# Fitting a nanobody to TsaE

A tryptophan sits one residue from the C-terminus of our target, the tRNA threonylcarbamoyladenosine biosynthesis protein TsaE from Gammaproteobacteria. Together with a strand and a helix near the N-terminus, it forms the site for a 116-residue nanobody. All structures and binding outcomes here are computed predictions, not laboratory measurements.

Target sequence: MLTNSLYLDDEAATLEFGKVLAKATFQNPASSVASAAAESGIPSVGGVIHLHGDLGAGKTSLTRGLMRGYGYEGAVKSPTYTLVEPYEFKYCNIYHFDLYRLSDPEEVEYLGTDDYFAASNLCIFEWAERGSNIIPPADLRINIELEGTGRRLSCQSLSEKGELIAKRLWN

Starting nanobody: EVQLVESGGGLVQPGRSLTLSCAASGFTFSVYRMGWYRQAPGKQRELVAAIFGDSTKYADSVKGRFTISRDNAKNSIYLQMNSLRPEDTALYYCAARNLLTGVDYWGQGTQVTVSS

A model of the two together, with the target as the first chain:
Amino acid sequence: MLTNSLYLDDEAATLEFGKVLAKATFQNPASSVASAAAESGIPSVGGVIHLHGDLGAGKTSLTRGLMRGYGYEGAVKSPTYTLVEPYEFKYCNIYHFDLYRLSDPEEVEYLGTDDYFAASNLCIFEWAERGSNIIPPADLRINIELEGTGRRLSCQSLSEKGELIAKRLWN
Amino acid sequence: EVQLVESGGGLVQPGRSLTLSCAASGFTFSVYRMGWYRQAPGKQRELVAAIFGDSTKYADSVKGRFTISRDNAKNSIYLQMNSLRPEDTALYYCAARNLLTGVDYWGQGTQVTVSS
Repeated sequence: MLTNSLYLDDEAATLEFGKVLAKATFQNPASSVASAAAESGIPSVGGVIHLHGDLGAGKTSLTRGLMRGYGYEGAVKSPTYTLVEPYEFKYCNIYHFDLYRLSDPEEVEYLGTDDYFAASNLCIFEWAERGSNIIPPADLRINIELEGTGRRLSCQSLSEKGELIAKRLWN
Repeated sequence: EVQLVESGGGLVQPGRSLTLSCAASGFTFSVYRMGWYRQAPGKQRELVAAIFGDSTKYADSVKGRFTISRDNAKNSIYLQMNSLRPEDTALYYCAARNLLTGVDYWGQGTQVTVSS
């Protein structure tokens, strides 16, 4: 029920908040990328995050920051044509979906959704509204809107897991 | 270099109002949890108010009298202190928490003295 918001000055701030969001999804928030560099990995609480916002609002930048928070240093692009891009880690996987071009809702079902939605995995849906009847309900719904030269990020927690993550961010 | 600079402290009479300001530099302001702490002589430093995004938290002793606010365009936070009491006398510190690393940064403090 509670909605929280913050203003992000620019793309760098959006990316930095993505890293903070990643840390909020760790099973142990004291974990760090340095611990992951020792090849122990970073266990996740998992969850489903729906991202809303117009083209260029910062959804992919937020997602990139989240991947950085889990230690991934490569390119992060929205999988507009491939529907999903997996990011595999020792103790969890993160799946980045882009539903912008979704034409048939059954396309999501063909992907073998049981593996994606395992409890320890994170699923991040860009353009989630395009698949609202098919994809799992959100733990967090994040909306990013242009405001001045920056962005207004609002976060709605929609489950007990979502509330856990939101409390780590806003408390 | 991270800097937090408080201003607005002073001597005021009980029941009056005062506004503290803290100007921040050297970090991405919008993703930091900001706060006001105070330390009275002989006492431990205590949280007065905190703000992150639109979320605020207050010590019970100041609820209804103090209001924290944030202006990201000016990289600043404020503490509006109304209905001041002698027990509000303290050195007031601005603080910033890096949510990613958990490291706290502190200003030098500004003195508030509430006395007849």

Numbering runs sequentially along each chain, not by an antibody scheme. In the binder's CDR1, T28 rests on target A13, and V31 on target E16 and F17. In CDR2, F52 lies against target L6, L169 and W170, while D54 hydrogen-bonds to target S5. In CDR3, L99 and L100 meet target V20 and K19, respectively.

Each step mutates the parent sequence, meaning the best binder design so far.

## Step 1: S55V

What happens when a CDR2 serine becomes valine?

Result: S55V brings a predicted gain and is carried forward. Serine only grazes target W170, whereas valine packs against it. The added nonpolar contact may outweigh the loss of a hydrogen bond from binder D54 to target S5.

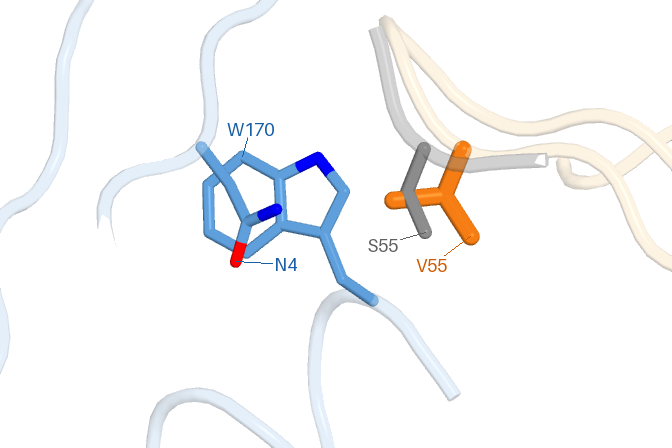
S55V beside target N4 and W170, with the old side chain gray, the new one orange and target residues blue. Only one of the repeated predictions is pictured each time, with dashes for its possible hydrogen bonds; a bond that most other predictions lack is treated as absent in the text.

## Step 2: F52Y

Does adding a hydroxyl to this CDR2 ring matter?

Result: Predicted affinity is about level with F52Y, so the parent sequence stays. Either ring contacts target L6, L169 and W170. Elsewhere, binder S30 and N98 gain hydrogen bonds to target D9 and E16, while packing on target E16, F17 and V20 is lost, changes that may cancel out.

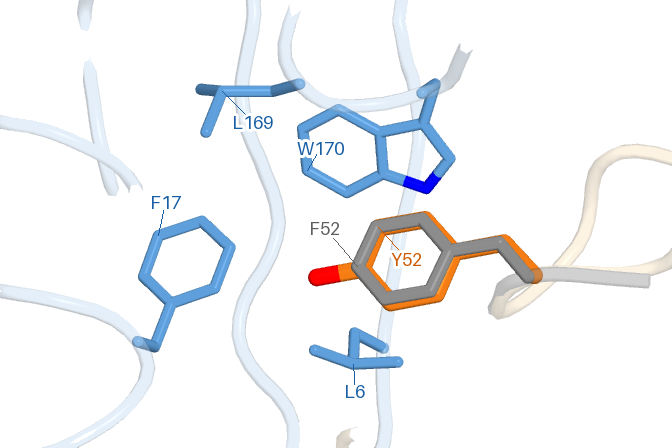
F52Y among target L6, F17, L169 and W170.

## Step 3: V31W

How does tryptophan compare with valine in CDR1?

Result: V31W causes a large predicted loss and is dropped. Valine sits against E16 and F17 of the target helix, but the variant cannot be placed with confidence. The indole is probably too bulky for that space.

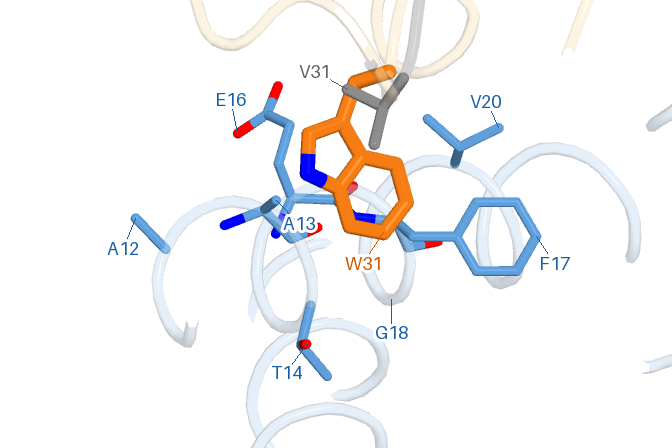
V31W laid onto the parent's pose, near target A13, E16, F17 and V20.

## Step 4: V55F

What does an aromatic ring do at CDR2 position 55?

Result: The V55F variant is expected to be a weaker binder, so valine stays. Phenylalanine keeps the contact with target W170 and reaches target N171, which binder K57 no longer touches. Binder D54 also regains its bond to target S5, so the contacts do not readily explain the loss.

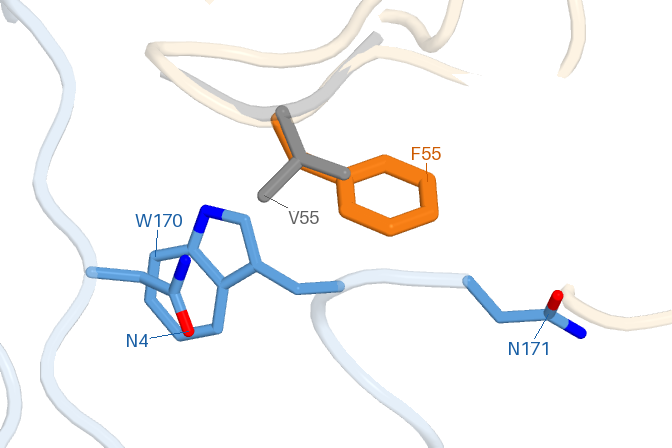
V55F with target N4, W170 and N171.

## Step 5: V55P

And proline at the same position?

Result: Predicted affinity falls sharply with V55P, which is set aside. Where valine leaned on target W170, there is now no reliable pose to inspect. Proline restricts the backbone and removes its amide hydrogen, which may distort the CDR2 turn.

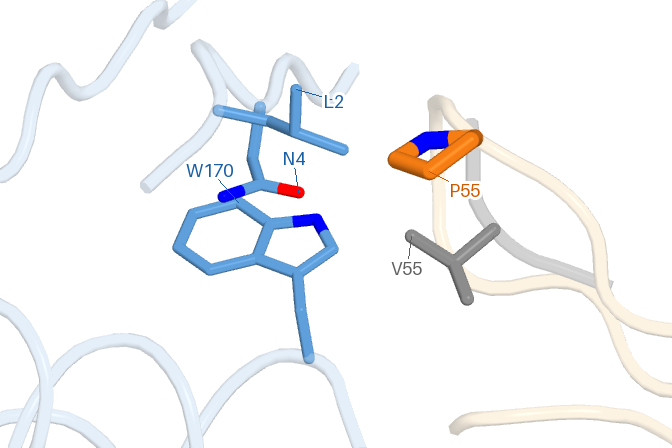
V55P near target L2, N4 and W170.

## Step 6: D104F

What follows from trading a CDR3 aspartate for phenylalanine?

Result: Predicted affinity rises, and D104F joins the parent sequence. Neither residue touches the target consistently, so the effect is presumably indirect, perhaps through loop shape. Binder L100 gains packing on target V20, binder N72 meets target Y7, and binder D54 hydrogen-bonds to target N4, while contacts with target L169 and K23 lapse.

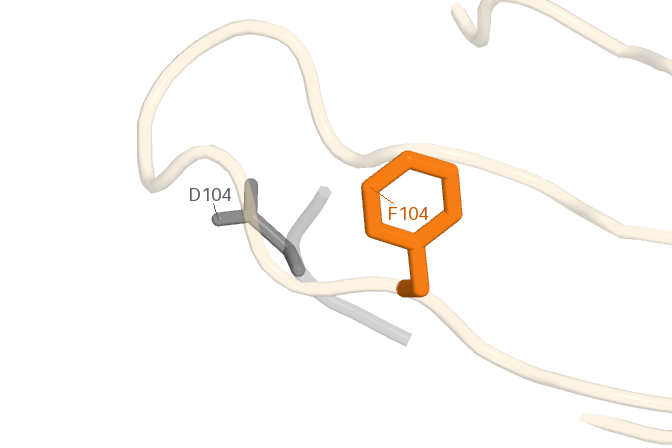
D104F, with no target residue near enough to draw.

## Step 7: T28Y, S30K, G53K

How do a tyrosine and two lysines fare across CDR1 and CDR2?

Result: T28Y, S30K and G53K together give a large predicted loss and are discarded. In the parent, T28 rests on target A13, while S30 and G53 skim the target strand around L6. The variant has no dependable pose; crowding is plausible, but no single mutation can be blamed.

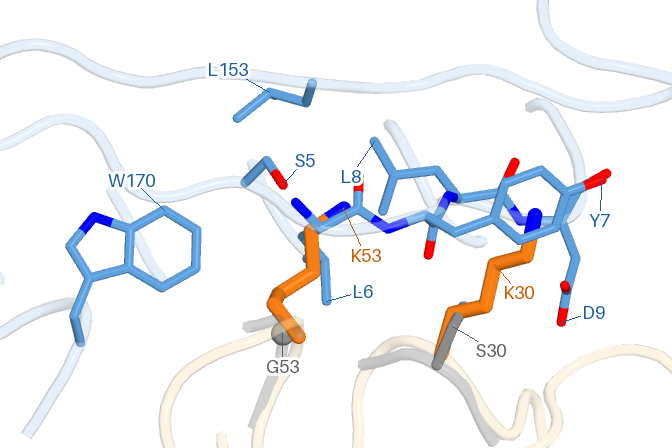
S30K and G53K laid onto the parent's pose, beside target S5 through D9 and W170.

## Step 8: R33L, F52W, G53L

What if CDR1 takes a leucine, and CDR2 a tryptophan and a leucine?

Result: With R33L, F52W and G53L, the design is expected to be a much weaker binder, and the parent stands. R33 had hydrogen-bonded to the backbone of target N171, F52 had packed against target L6, F17 and W170, and G53 had brushed the target strand. No trustworthy pose emerges, and this step alone cannot separate the causes.

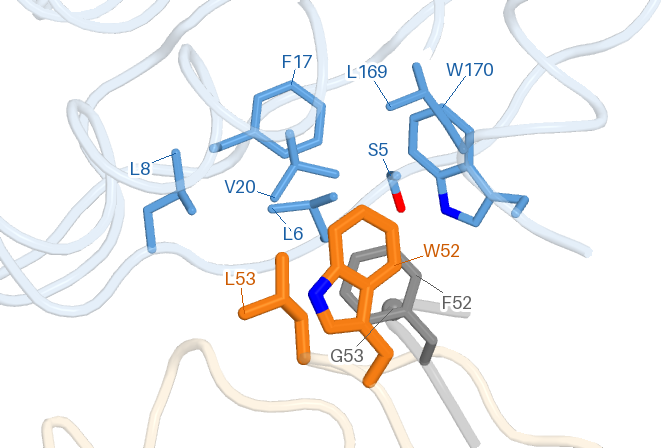
F52W and G53L with target S5, L6, F17 and W170.

## Step 9: S30R, R33H, F52V

What comes of arginine at 30, histidine at 33 and valine at 52?

Result: Predicted affinity falls steeply with S30R, R33H and F52V, and none is kept. The pose shifts, and binder R30 forms a salt bridge with target D10. However, H33 hardly reaches target N171, and V52 keeps target W170 but loses L6 and F17. The salt bridge apparently cannot make up for what is surrendered.

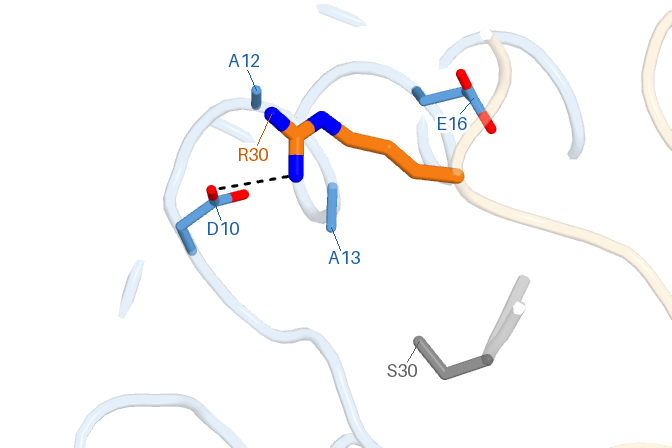
S30R near target D10, A12, A13 and E16, with the parent laid onto the variant's pose.

## Step 10: F52W

How does tryptophan at 52 behave by itself?

Result: F52W alone produces a large predicted loss and is rejected. Phenylalanine nestles among target L6, F17 and W170, whereas the variant finds no convincing placement. This hydrophobic patch may lack room for a double ring.

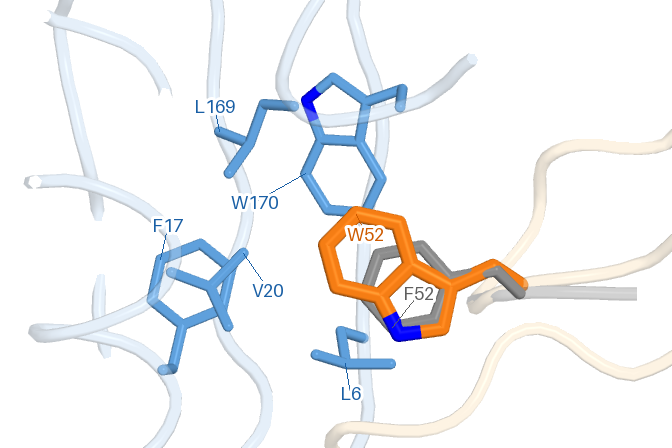
F52W among target L6, F17, V20, L169 and W170.

## Step 11: R33L

And leucine at 33 by itself?

Result: R33L also makes predicted affinity fall a long way, so arginine stays. Leucine's side chain cannot hydrogen-bond to the backbone of target N171, and the pose becomes uncertain. Because N171 ends the target chain, its carboxylate may favor a positive partner. Either R33L or F52W is thus enough for a loss like that in step 8.

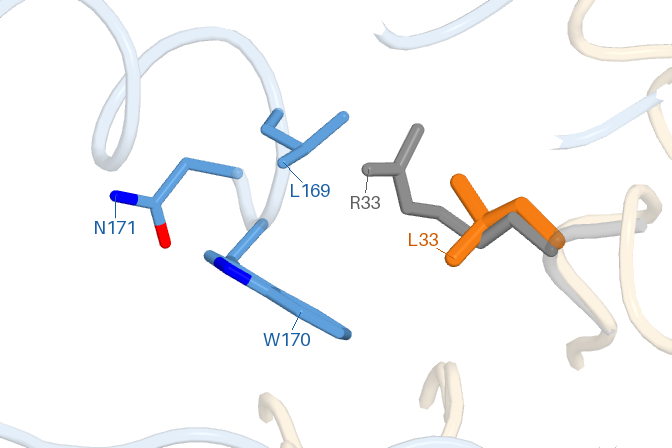
R33L laid onto the parent's pose, near target L169, W170 and N171.

## Step 12: F29G, G53Y, D54L

What if CDR1 gives up a ring while CDR2 takes tyrosine and leucine?

Result: F29G, G53Y and D54L bring a heavy predicted loss and are not retained. No pose is well supported. Leucine lacks the polar side chain of D54, which bonded to target N4 and S5, and tyrosine may crowd the same strand. Binder F29 had no stable target contact but may support its loop, so any of these mutations could contribute.

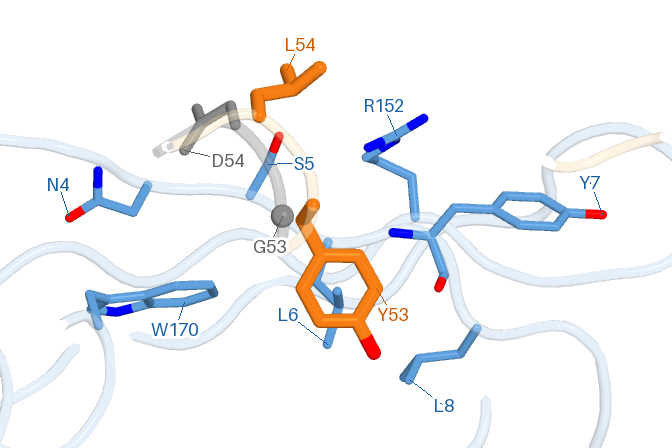
D54L and G53Y laid onto the parent's pose, beside target N4 through L8 and W170.

## Step 13: F52R

What does a positive charge do at position 52?

Result: F52R is expected to make a far weaker binder, and phenylalanine remains. Arginine lies against target W170 and hydrogen-bonds to the backbone of target L169, but gives up target L6 and F17. A flexible, charged chain seems a poor match for this nonpolar surface.

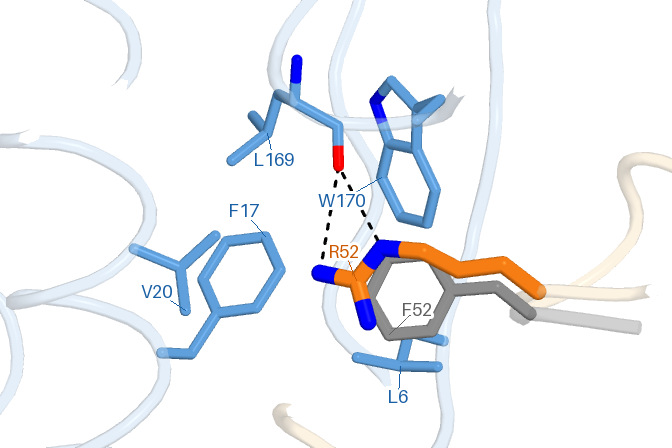
F52R with target L6, F17, L169 and W170.

## Step 14: V55S

What happens if position 55 returns to serine?

Result: V55S yields a predicted gain and enters the parent sequence. Like valine, serine now packs against target W170, and it adds hydrogen bonds to that residue's backbone and to target N171. Binder V31 also reaches target V20.

This reverses step 1, and the only difference in background is D104F. That mutation may have adjusted the fit so that the hydroxyl finds partners, a reason to retest earlier choices as a design changes.

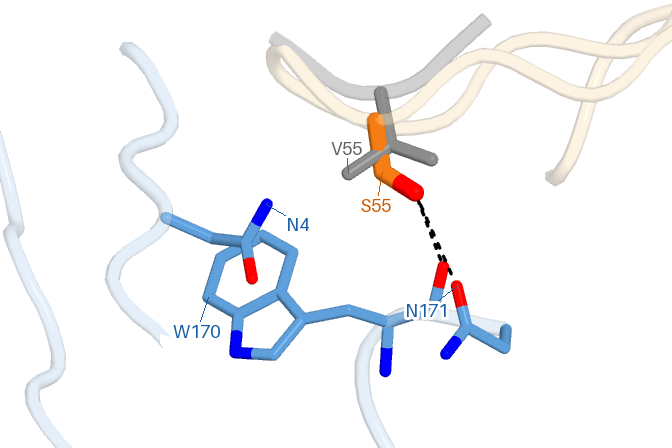
V55S beside target N4, W170 and N171.

## Step 15: L100P

How does CDR3 respond to proline in place of leucine?

Result: Predicted affinity falls greatly with L100P, which is left behind. Leucine covered target K19 and V20; in a shifted pose, proline meets target R168 and N171 instead. Losing that hold on the helix probably costs more than a new salt bridge from binder D54 to target R152 returns.

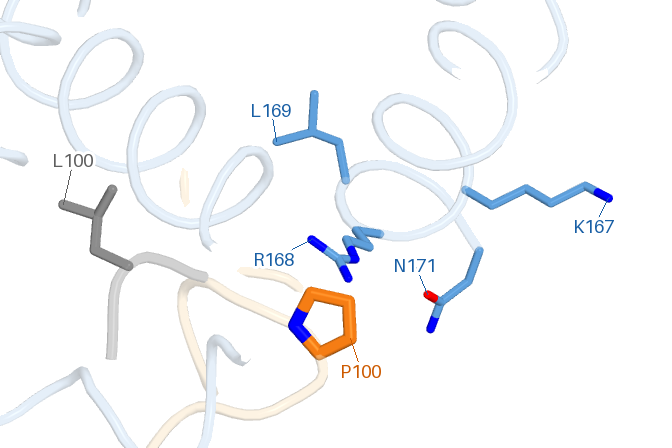
L100P near target K167, R168, L169 and N171, with the parent laid onto the variant's pose.

## Step 16: S30E, R33Y, D54S

What is the effect of exchanging three polar interface residues for others?

Result: S30E, R33Y and D54S add up to a large predicted loss, leaving the parent unchanged. S30 had touched target A13, R33 had bonded to target N171, and D54 to target N4 and S5. The variant has no credible pose. Removing arginine is a suspect, given step 11, but its share is not isolated here.

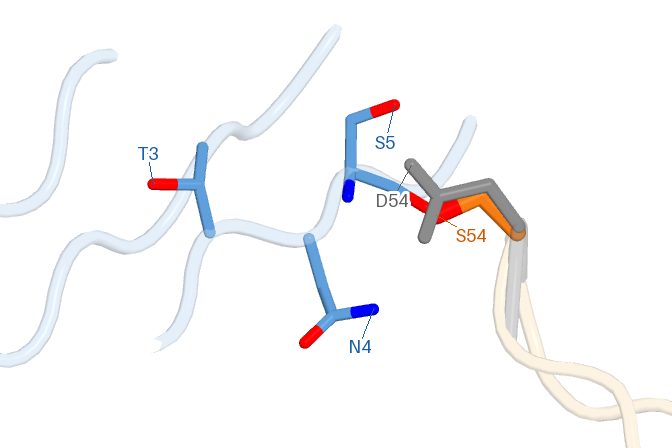
D54S laid onto the parent's pose, beside target T3, N4 and S5.

## Step 17: S30I, F52Y, V103E

What does one mutation in each CDR do?

Result: With S30I, F52Y and V103E, the design is expected to be a stronger binder, and all are kept. Isoleucine extends serine's contact with target A13 to E16 and F17. Tyrosine holds target F17 and W170 but not L6, and position 103 has no lasting target contact before or after. Binder L100 gains packing and a backbone hydrogen bond with target V33. Broader coverage of the helix may help, though no mutation can take sole credit.

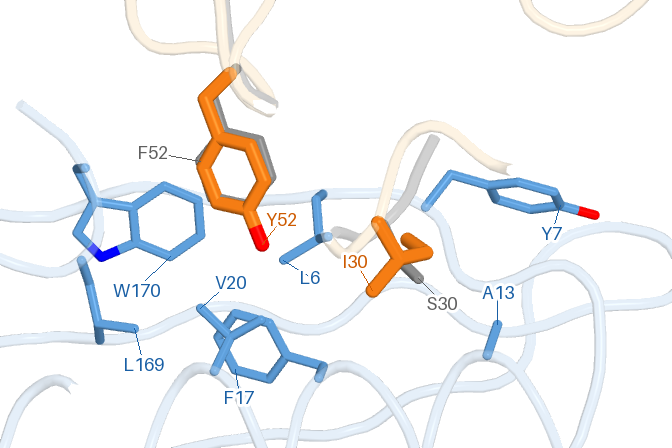
S30I and F52Y with target L6, A13, F17 and W170.

## The resulting design

The step 17 design is the best overall, a large predicted gain over the start, with an interface modelled at moderate confidence. It carries S30I, F52Y, V103E and D104F.

Final sequence: EVQLVESGGGLVQPGRSLTLSCAASGFTFIVYRMGWYRQAPGKQRELVAAIYGDSTKYADSVKGRFTISRDNAKNSIYLQMNSLRPEDTALYYCAARNLLTGEFYWGQGTQVTVSS

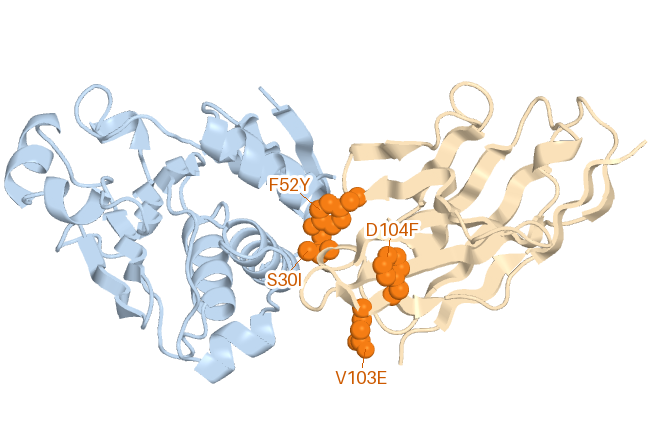
The whole complex, with the target pale blue, the binder pale orange and side chains that differ from the start as orange spheres.

## What TsaE wants from a binder

The predictions favor a single aromatic ring, phenylalanine or tyrosine, at binder position 52, against target F17 and W170. Aliphatic side chains at 30, 31, 99 and 100 cover the target helix from A13 to V20.

Polar residues hold the edges. Binder R33 meets the target's C-terminus, and binder D54 pairs with the target strand at S5, although D54 was never mutated alone. Position 55 favors a small residue beside target W170: valine at first, serine once D104F is present. Phenylalanine at 104 is favored despite making no steady contact.

The predictions argue against tryptophan at 31 or 52, arginine at 52, leucine at 33, phenylalanine at 55, and proline at 55 or 100. Keeping binder G53 also looks prudent, though it was only ever replaced alongside other mutations.